# Shaping a nanobody against a FixH family protein

The target was a FixH family protein from the bacterium Niallia, and the sequence used may represent a single domain of it. The site considered here consisted mostly of β-strands, together with a few loop residues, and offered a mixture of charged, polar and hydrophobic side chains.

Target sequence: MEVVIETPETIKVNEEVVIKVLVTQGDEKVEDADKVEFEINKSGEETSEKIIGRHKGDGIYFITKTFQDVGEYSVIAHVTARDMYNMPKKEFTVVPAE

The binder was a nanobody, a single antibody domain whose framework carries three variable loops, CDR1, CDR2 and CDR3.

Starting nanobody sequence: QVQLVESGGGLVQAGGSLRLSCAASGRTDGIYLMGWFRQAPGKERDIVAAILVDGGITYYADSVKGRFTISRDNAKNTVYLQMNSLKPEDTAVYYCNARRSDYETGIAYLSWGQGTQVTVSS

Computed backbone of the complex, before any changes:
């Protein structure tokens, strides 16, 4: 089961962004994941925010979020489907609005 | 306040095996995920393996599949990483991680061990 995170590498503070994953198994788009949960951590912090993702169709699950603080972040997509679990991670930067 | 105590690291020749242990203590209620991460010099800290507390479903990075096995003790809050067929590329500091959720706030708390060195010589 493959899980690919899609997010910009750079995000501006106070702008709403969409963070999504594509969930596939071979050529099949997995539309029936048991759980898709996005965990967002700011570098250096001991806490994370967990947000349940929604299925948009075609195996795409997403959240929307507005970041209020600049810094280095990561997102982990916790995906449980078909008795399988995947947790890919992607890093990104939140920068000041100009 | 979760405390993580790691053990089992060391120096081993390529092809050898090591078993890492990580015991969690303190506020262990609400732990939903435990796992191992590693950081080689000049590289980022990367996931190695994880186990969900509910259901025991495991995750492995592609680079360790078939060689490493994560397991959790039935007494709870202790996880192991059995590392077989070790390669020089596995040389890193290995960190235990526990993720605890607060059901009322939706906030996850990340706890890290101090790390244990694994060195694989050729």
């Amino acid at each position: 089961m493959e899980v690919v995170i899609e997010t910009p590498e750079t995000i501006k503070v106070n702008e709403e962004v969409v963070i999504k994953v594509l969930v596939t198994q071979g050529d099949e788009k997995v539309e029936d994941a048991d759980k898709v949960e996005f965990e967002i951590n700011k570098s250096g912090e001991e806490t994370s925010e967990k947000i349940i993702g929604r299925h948009k169709g075609d195996g795409i699950y997403f959240i929307t979020k507005t970041f209020q603080d600049v810094g280095e972040y990561s997102v982990i997509a916790h995906v449980t489907a078909r008795d399988m679990y995947n947790m890919p991670k992607k890093e990104f930067t939140v920068v000041p609005a100009e | 306040q979760v405390q993580l105590v790691e053990s089992g690291g060391g120096l081993v020749q390529a092809g050898g095996s090591l078993r890492l242990s990580c015991a969690a203590s303190g506020r262990t209620d609400g732990i939903y995920l435990m796992g191992w991460f590693r950081q080689a010099p000049g590289k980022e800290r990367d996931i190695v393996a994880a186990i969900l507390v509910d259901g025991g479903i495991t995750y492995y990075a592609d680079s360790v599949k078939g060689r490493f096995t994560i397991s959790r003790d039935n007494a709870k809050n202790t996880v192991y990483l059995q590392m077989n067929s070790l390669k020089p590329e596995d040389t890193a500091v290995y960190y235990c991680n526990a993720r605890r959720s607060d059901y009322e706030t939706g906030i996850a708390y990340l706890s890290w061990g101090q790390g244990t060195q694994v060195t694989v010589s050729s």

Residues are numbered sequentially along each chain, without an antibody numbering scheme. All structures and effects on binding described here were predicted by computation, and none was measured in a laboratory. Each step made one or more substitutions in the parent sequence, meaning the best nanobody up to that point, and was judged against it.

## Side chains across the three CDRs

The first step, p.Tyr32Leu in CDR1, ranked worse than the starting sequence. It exchanged an aromatic ring and its hydroxyl for a smaller aliphatic group. Neither nanobody could be placed reliably on the target, so no contact could explain the difference.

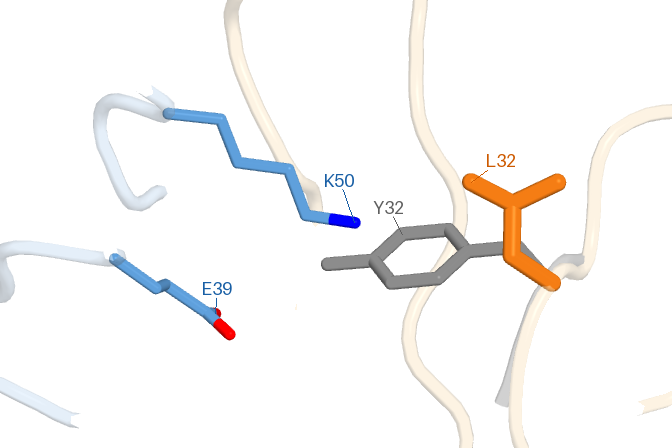
The p.Tyr32Leu substitution, with the old side chain in gray, the new one in orange, and target Glu39 and Lys50 in blue. In every panel, a dashed line is a polar contact in that particular model; a bond that most other predictions lack is treated as absent in the text.

The CDR3 pair p.Arg99Met + p.Ala108Lys underperformed in silico. It removed a positive charge at one point in the loop and added one at another. The binding arrangement remained uncertain, and the two effects could not be separated.

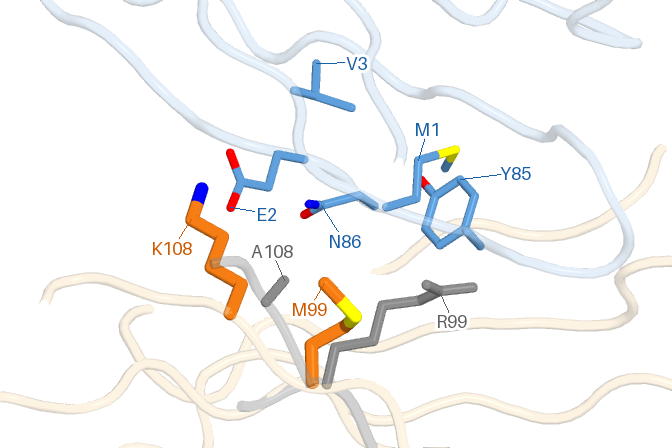
The p.Arg99Met + p.Ala108Lys pair with target Met1, Glu2, Val3, Tyr85 and Asn86, the old binder overlaid on the new pose.

Next, p.Leu52Tyr + p.Arg99Asn was predicted to be harmful. CDR2 gained an aromatic ring, while CDR3 traded a long cation for a short, neutral amide. Again there was no trustworthy interface to interpret.

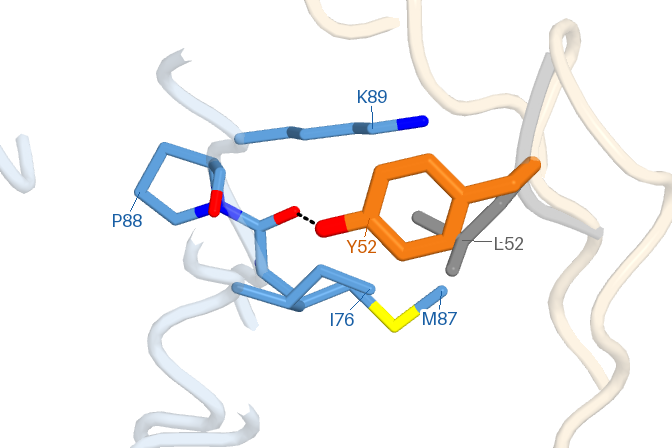
The p.Leu52Tyr substitution with target Ile76, Met87, Pro88 and Lys89, the old binder overlaid on the new pose.

With p.Tyr32Ile, predicted affinity fell, and the nanobody still lacked a settled position. Both aliphatic replacements had now ranked below tyrosine, hinting that this CDR1 position preferred a ring. The starting design remained the parent sequence.

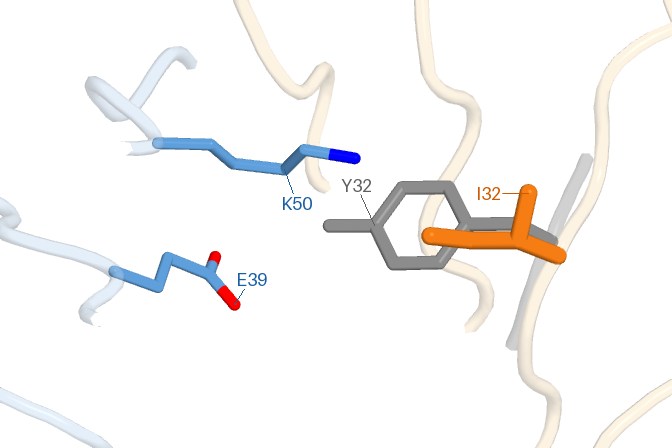
The p.Tyr32Ile substitution, shown with target Glu39 and Lys50.

## The CDR3 backbone

The substitution p.Gly106Ala in CDR3 ranked far better and was carried forward. The complex was now modelled with confidence, and the backbone of binder Ala106 formed a hydrogen bond with the backbone of target Lys50. Further along the loop, binder Ala108 paired in the same way with target Ser48, so CDR3 lay alongside a target strand.

Alanine adds only a methyl group, which cannot itself make that hydrogen bond. It does, however, allow far fewer backbone conformations than glycine. A plausible inference was that it biased CDR3 toward a shape suited to strand pairing.

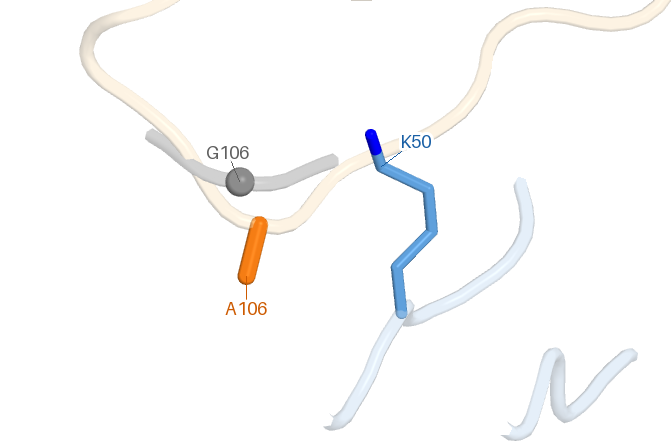
The p.Gly106Ala substitution beside target Lys50.

## Around target Tyr85 and Glu39

In CDR1, p.Leu33Asp ranked far lower than the new parent sequence. Binder Leu33 had rested against target Tyr85 and Met87, and with aspartate the prediction no longer settled on a reliable complex. An aromatic ring and a methionine make good partners for leucine but offer a carboxylate little compensation for shedding its water, which probably accounted for the loss.

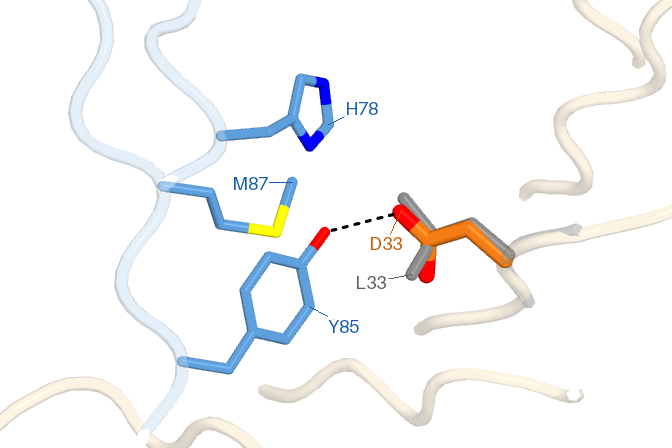
The p.Leu33Asp substitution with target His78, Tyr85 and Met87.

The combination p.Tyr59Thr + p.Arg99Lys underperformed in silico. In CDR2, binder Tyr59 had touched target Tyr85, Asn86 and Met87. Threonine gave up the asparagine contact but kept the others and added a hydrogen bond to the backbone of target Tyr85. In CDR3, lysine preserved the salt bridge that arginine had made with target Glu39. Elsewhere, binder Ile57 lost contact with target Asp83.

Either substitution could have been responsible. The step showed that a new hydrogen bond and a conserved charge did not guarantee a better prediction.

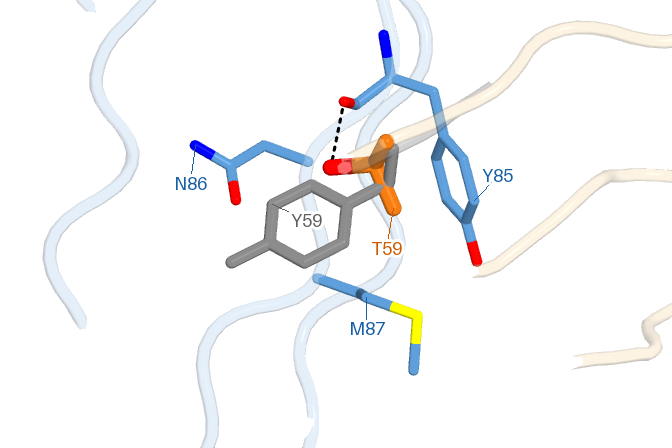
The p.Tyr59Thr substitution with target Tyr85, Asn86 and Met87.

Predicted affinity fell sharply with p.Leu33Phe + p.Ala108His. In the parent sequence, binder Leu33 met target Tyr85 and Met87, while binder Ala108 lay against target Lys50 and bonded to the backbone of target Ser48. With both side chains enlarged, the placement became uncertain. Crowding was a reasonable explanation, although it could not be assigned to either position.

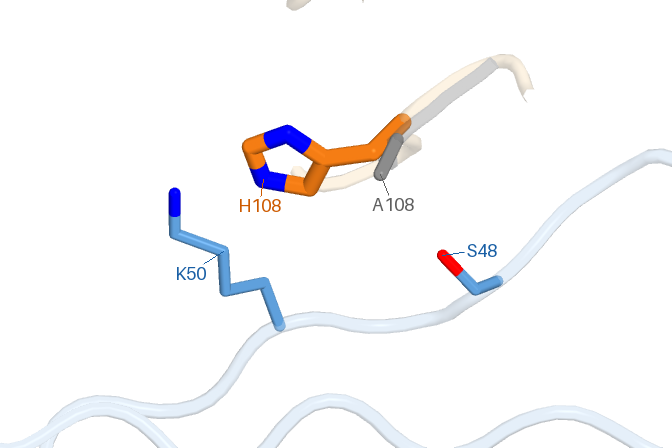
The p.Ala108His substitution with target Ser48 and Lys50.

The pair p.Ile57Phe + p.Tyr103Asp ranked about level with the parent sequence and was not adopted. In CDR2, binder Ile57 had contacted target Asp83, Met84 and Tyr85, whereas phenylalanine met target Thr80 and Asp83, apparently an even trade. Binder position 103, in CDR3, made no consistent target contact as either tyrosine or aspartate, which may explain why a new charge was tolerated there.

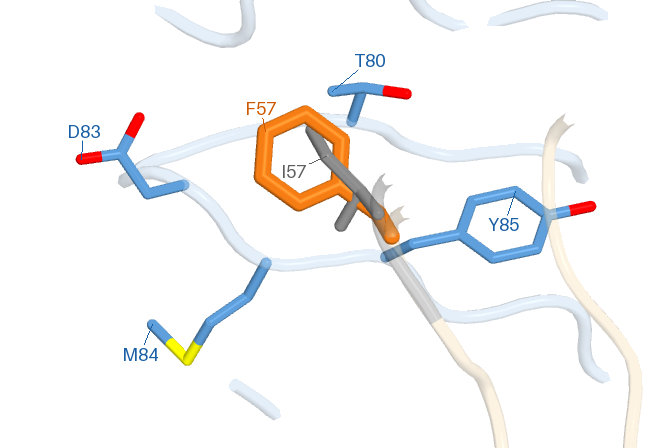
The p.Ile57Phe substitution with target Thr80, Asp83, Met84 and Tyr85.

On its own, p.Arg99Ile was predicted to be very harmful. Binder Arg99 had lain against target Glu39 and formed a salt bridge with it, and the isoleucine variant had no dependable binding geometry. Isoleucine has neither the reach nor the positive charge of arginine. Because nothing else was substituted, this was the clearest evidence that Arg99 mattered, probably through that charge pairing.

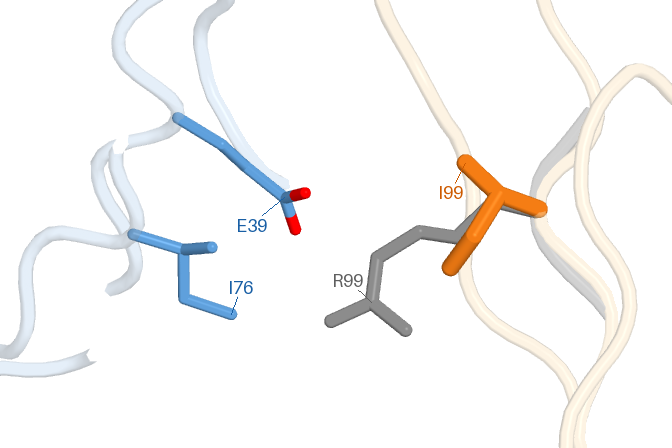
The p.Arg99Ile substitution with target Glu39 and Ile76, the variant overlaid on the earlier design's pose.

## CDR1 near target Lys50

The CDR1 substitution p.Tyr32Trp outperformed the parent sequence in silico and was kept alongside Ala106. Tyrosine had leaned on target Lys50, and tryptophan held that contact while also reaching target His78. Its broad indole ring is well suited to lying against both the hydrocarbon stem of a lysine and the ring of a histidine. A preference for aromatic surface would also fit the earlier leucine and isoleucine results, although those came from a nanobody with no reliable placement.

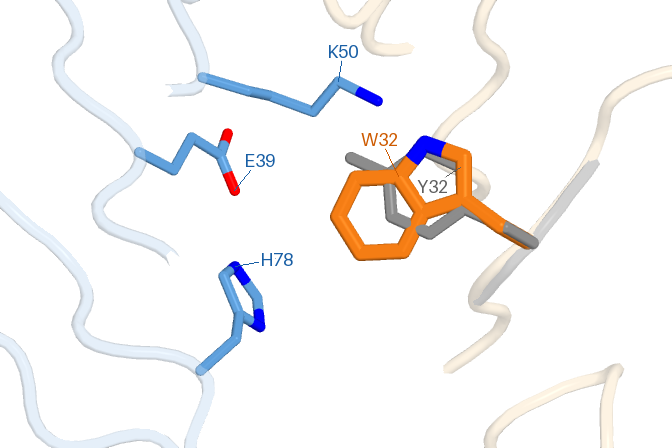
The p.Tyr32Trp substitution with target Glu39, Lys50 and His78.

## The CDR2 and CDR3 contact surfaces

Tried alone in the Trp32 background, p.Ile57Phe was predicted to be harmless but brought no clear gain, so isoleucine stayed. As before, the ring kept the contact with target Asp83 and exchanged target Met84 and Tyr85 for Thr80. This supported the idea that the two ways of packing were roughly equivalent in these surroundings.

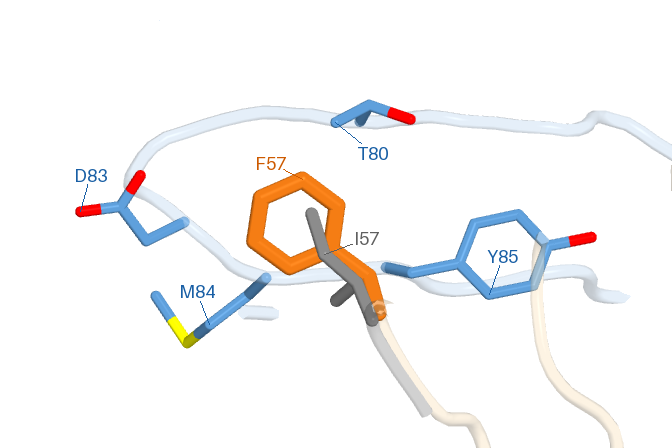
The p.Ile57Phe substitution among target Thr80, Asp83, Met84 and Tyr85.

The CDR3 pair p.Ser101Thr + p.Leu110Met ranked far worse. Binder position 101 still formed a hydrogen bond with target Lys50. Binder position 110 kept its backbone bond to target Glu46, although its packing shifted from target Thr47 to Asn41.

Further losses lay between the substituted residues. Binder Ala106 lost its backbone hydrogen bond to target Lys50, and binder Ala108 no longer rested against that lysine. Two chemically mild changes thus seemed to have disturbed the strand pairing, though the share of each was unknown.

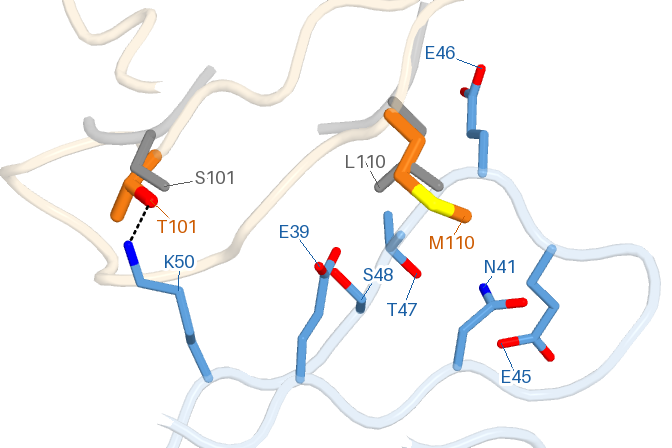
The p.Ser101Thr + p.Leu110Met pair with target residues including Asn41, Glu46, Thr47 and Lys50.

Back in CDR2, p.Ile57Thr ranked lower. Threonine is branched like isoleucine but smaller and more polar, and it retained target Met84 and Tyr85 while losing Asp83. Isoleucine and phenylalanine had both reached that aspartate, suggesting that the position needed enough nonpolar bulk to extend to the target loop.

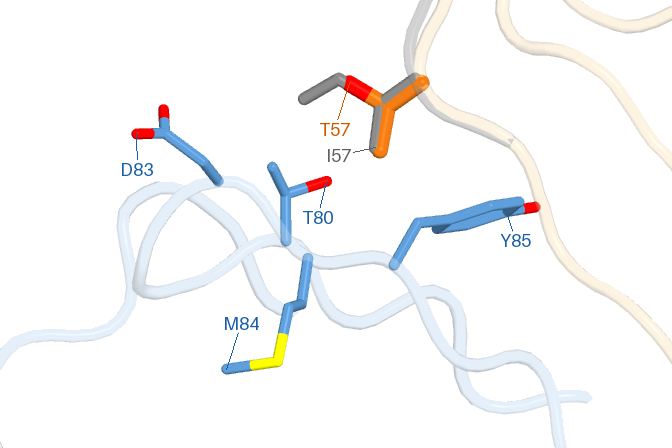
The p.Ile57Thr substitution with target Thr80, Asp83, Met84 and Tyr85.

With p.Gly55Thr + p.Tyr59Met, both in CDR2, predicted affinity rose, and the pair entered the parent sequence. Binder position 55 had no persistent target contact before or after. Binder Met59 kept the contacts that tyrosine had made with target Tyr85 and Met87 but dropped Asn86.

The contacts alone did not explain the gain. Flexible methionine may have fitted the hydrophobic patch more comfortably, or replacing glycine may have steadied the loop, but neither substitution was tested alone.

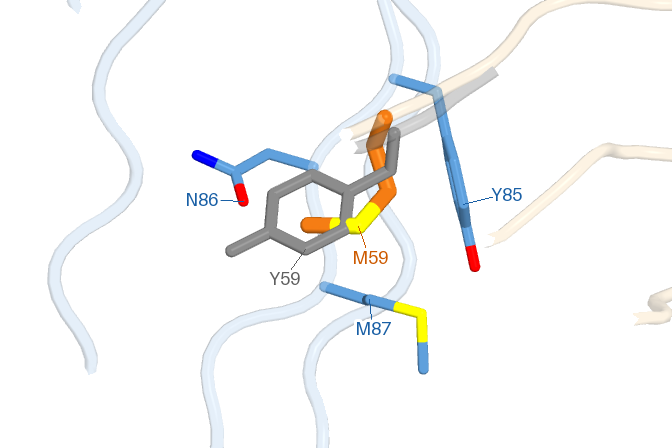
The p.Tyr59Met substitution with target Tyr85, Asn86 and Met87.

## Around target His78 and Met87

The combination p.Trp32Tyr + p.Arg99Tyr underperformed by a wide margin in silico. The restored binder Tyr32 only grazed target Lys50 and no longer reached His78. Binder Tyr99 touched target His78 and Glu39, but offered the glutamate a hydrogen bond in place of a salt bridge. The result agreed with the earlier single substitutions favoring tryptophan and arginine, so both changes may have contributed.

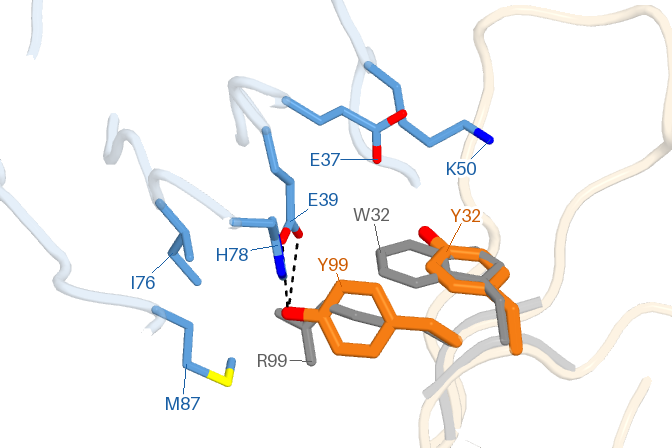
The p.Trp32Tyr + p.Arg99Tyr pair with target residues including Glu39, Lys50 and His78.

The CDR2 substitution p.Ala50Leu was predicted to be strongly harmful. Binder Ala50 had only brushed target Tyr85 and Met87, whereas leucine pressed directly against the methionine. Other contacts appeared too: binder Met59 with target Asn86, binder Arg99 with target His78, and binder Ala108 with target Ser48. The binder's framework Glu44 also ceased to sit near the similarly charged target Glu91.

Against these apparent benefits, binder Leu33 lost target Met87, and binder Ile57 lost target Tyr85. The larger side chain had probably displaced its neighbors from more valuable packing, so alanine was retained.

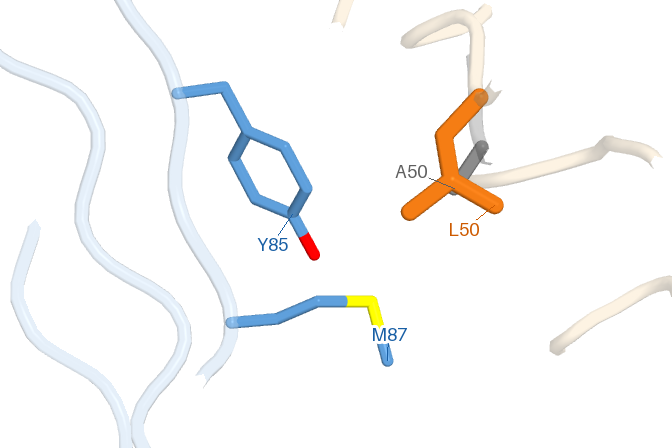
The p.Ala50Leu substitution with target Tyr85 and Met87.

## CDR2 beside target Asp83

Introduced into the parent sequence that carried Thr55 and Met59, p.Ile57Phe ranked far worse. Binder Ile57 had still contacted target Asp83, Met84 and Tyr85, but the phenylalanine variant could not be positioned with confidence.

The same substitution had twice been neutral, and since its previous test only binder positions 55 and 59 had changed. Those flanking residues may have left the loop less able to accommodate a ring. Tolerance in one background had not carried over to the next.

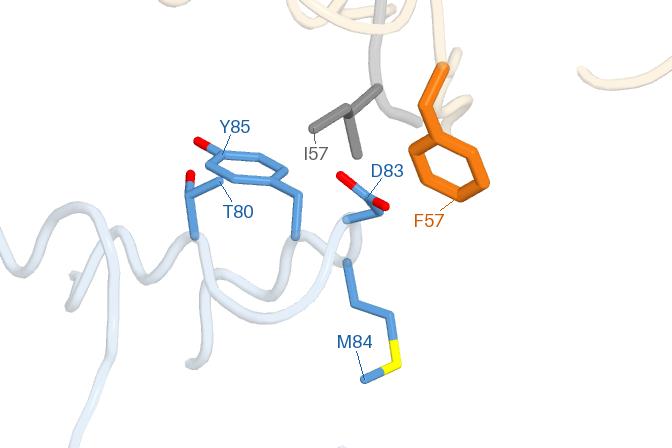
The p.Ile57Phe substitution, drawn with target Thr80, Asp83, Met84 and Tyr85.

## The interface as a whole

The best design overall carried p.Tyr32Trp + p.Gly55Thr + p.Tyr59Met + p.Gly106Ala. It ranked far higher than the starting nanobody, and its interface was predicted with confidence.

Final nanobody sequence: QVQLVESGGGLVQAGGSLRLSCAASGRTDGIWLMGWFRQAPGKERDIVAAILVDTGITMYADSVKGRFTISRDNAKNTVYLQMNSLKPEDTAVYYCNARRSDYETAIAYLSWGQGTQVTVSS

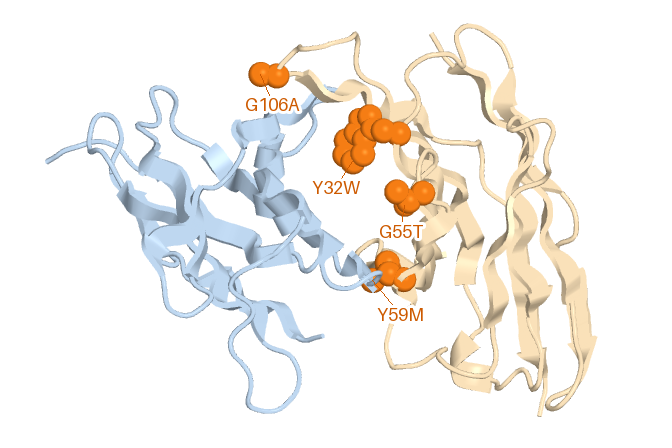
The final complex, with the target in pale blue, the binder in pale orange, and side chains that differ from the start as orange spheres.

The predictions favored a CDR3 that paired with the target backbone, joining binder Ala106, Ala108 and Leu110 to target Lys50, Ser48 and Glu46, respectively. Alanine was much preferred to glycine at binder position 106. Binder Ile107 and Tyr109 lay against target Thr47, and binder Ser101 bonded to target Lys50. Beside this stretch, the favored side chains were a large aromatic at binder position 32, spanning target Lys50 and His78, and arginine at binder position 99, opposite target Glu39.

Around target Tyr85 and Met87, the preferred surface was hydrophobic and largely aliphatic, formed by binder Leu33, Ile47, Leu52, Ile57 and Met59, with a small Ala50 leaving them room. Support for Met59 came only in combination with Thr55. The possible repulsion between binder Glu44 and target Glu91 remained and was never tested directly.

On the binder, the predictions disfavored a negative charge at position 33, aliphatic replacements at 32, loss of arginine at 99, extra bulk at 50 and threonine at 57. They also disfavored phenylalanine at 57 once Thr55 and Met59 were present. More broadly, they favored preserving the strand pairing and the existing hydrophobic fit over gaining new contacts at their expense.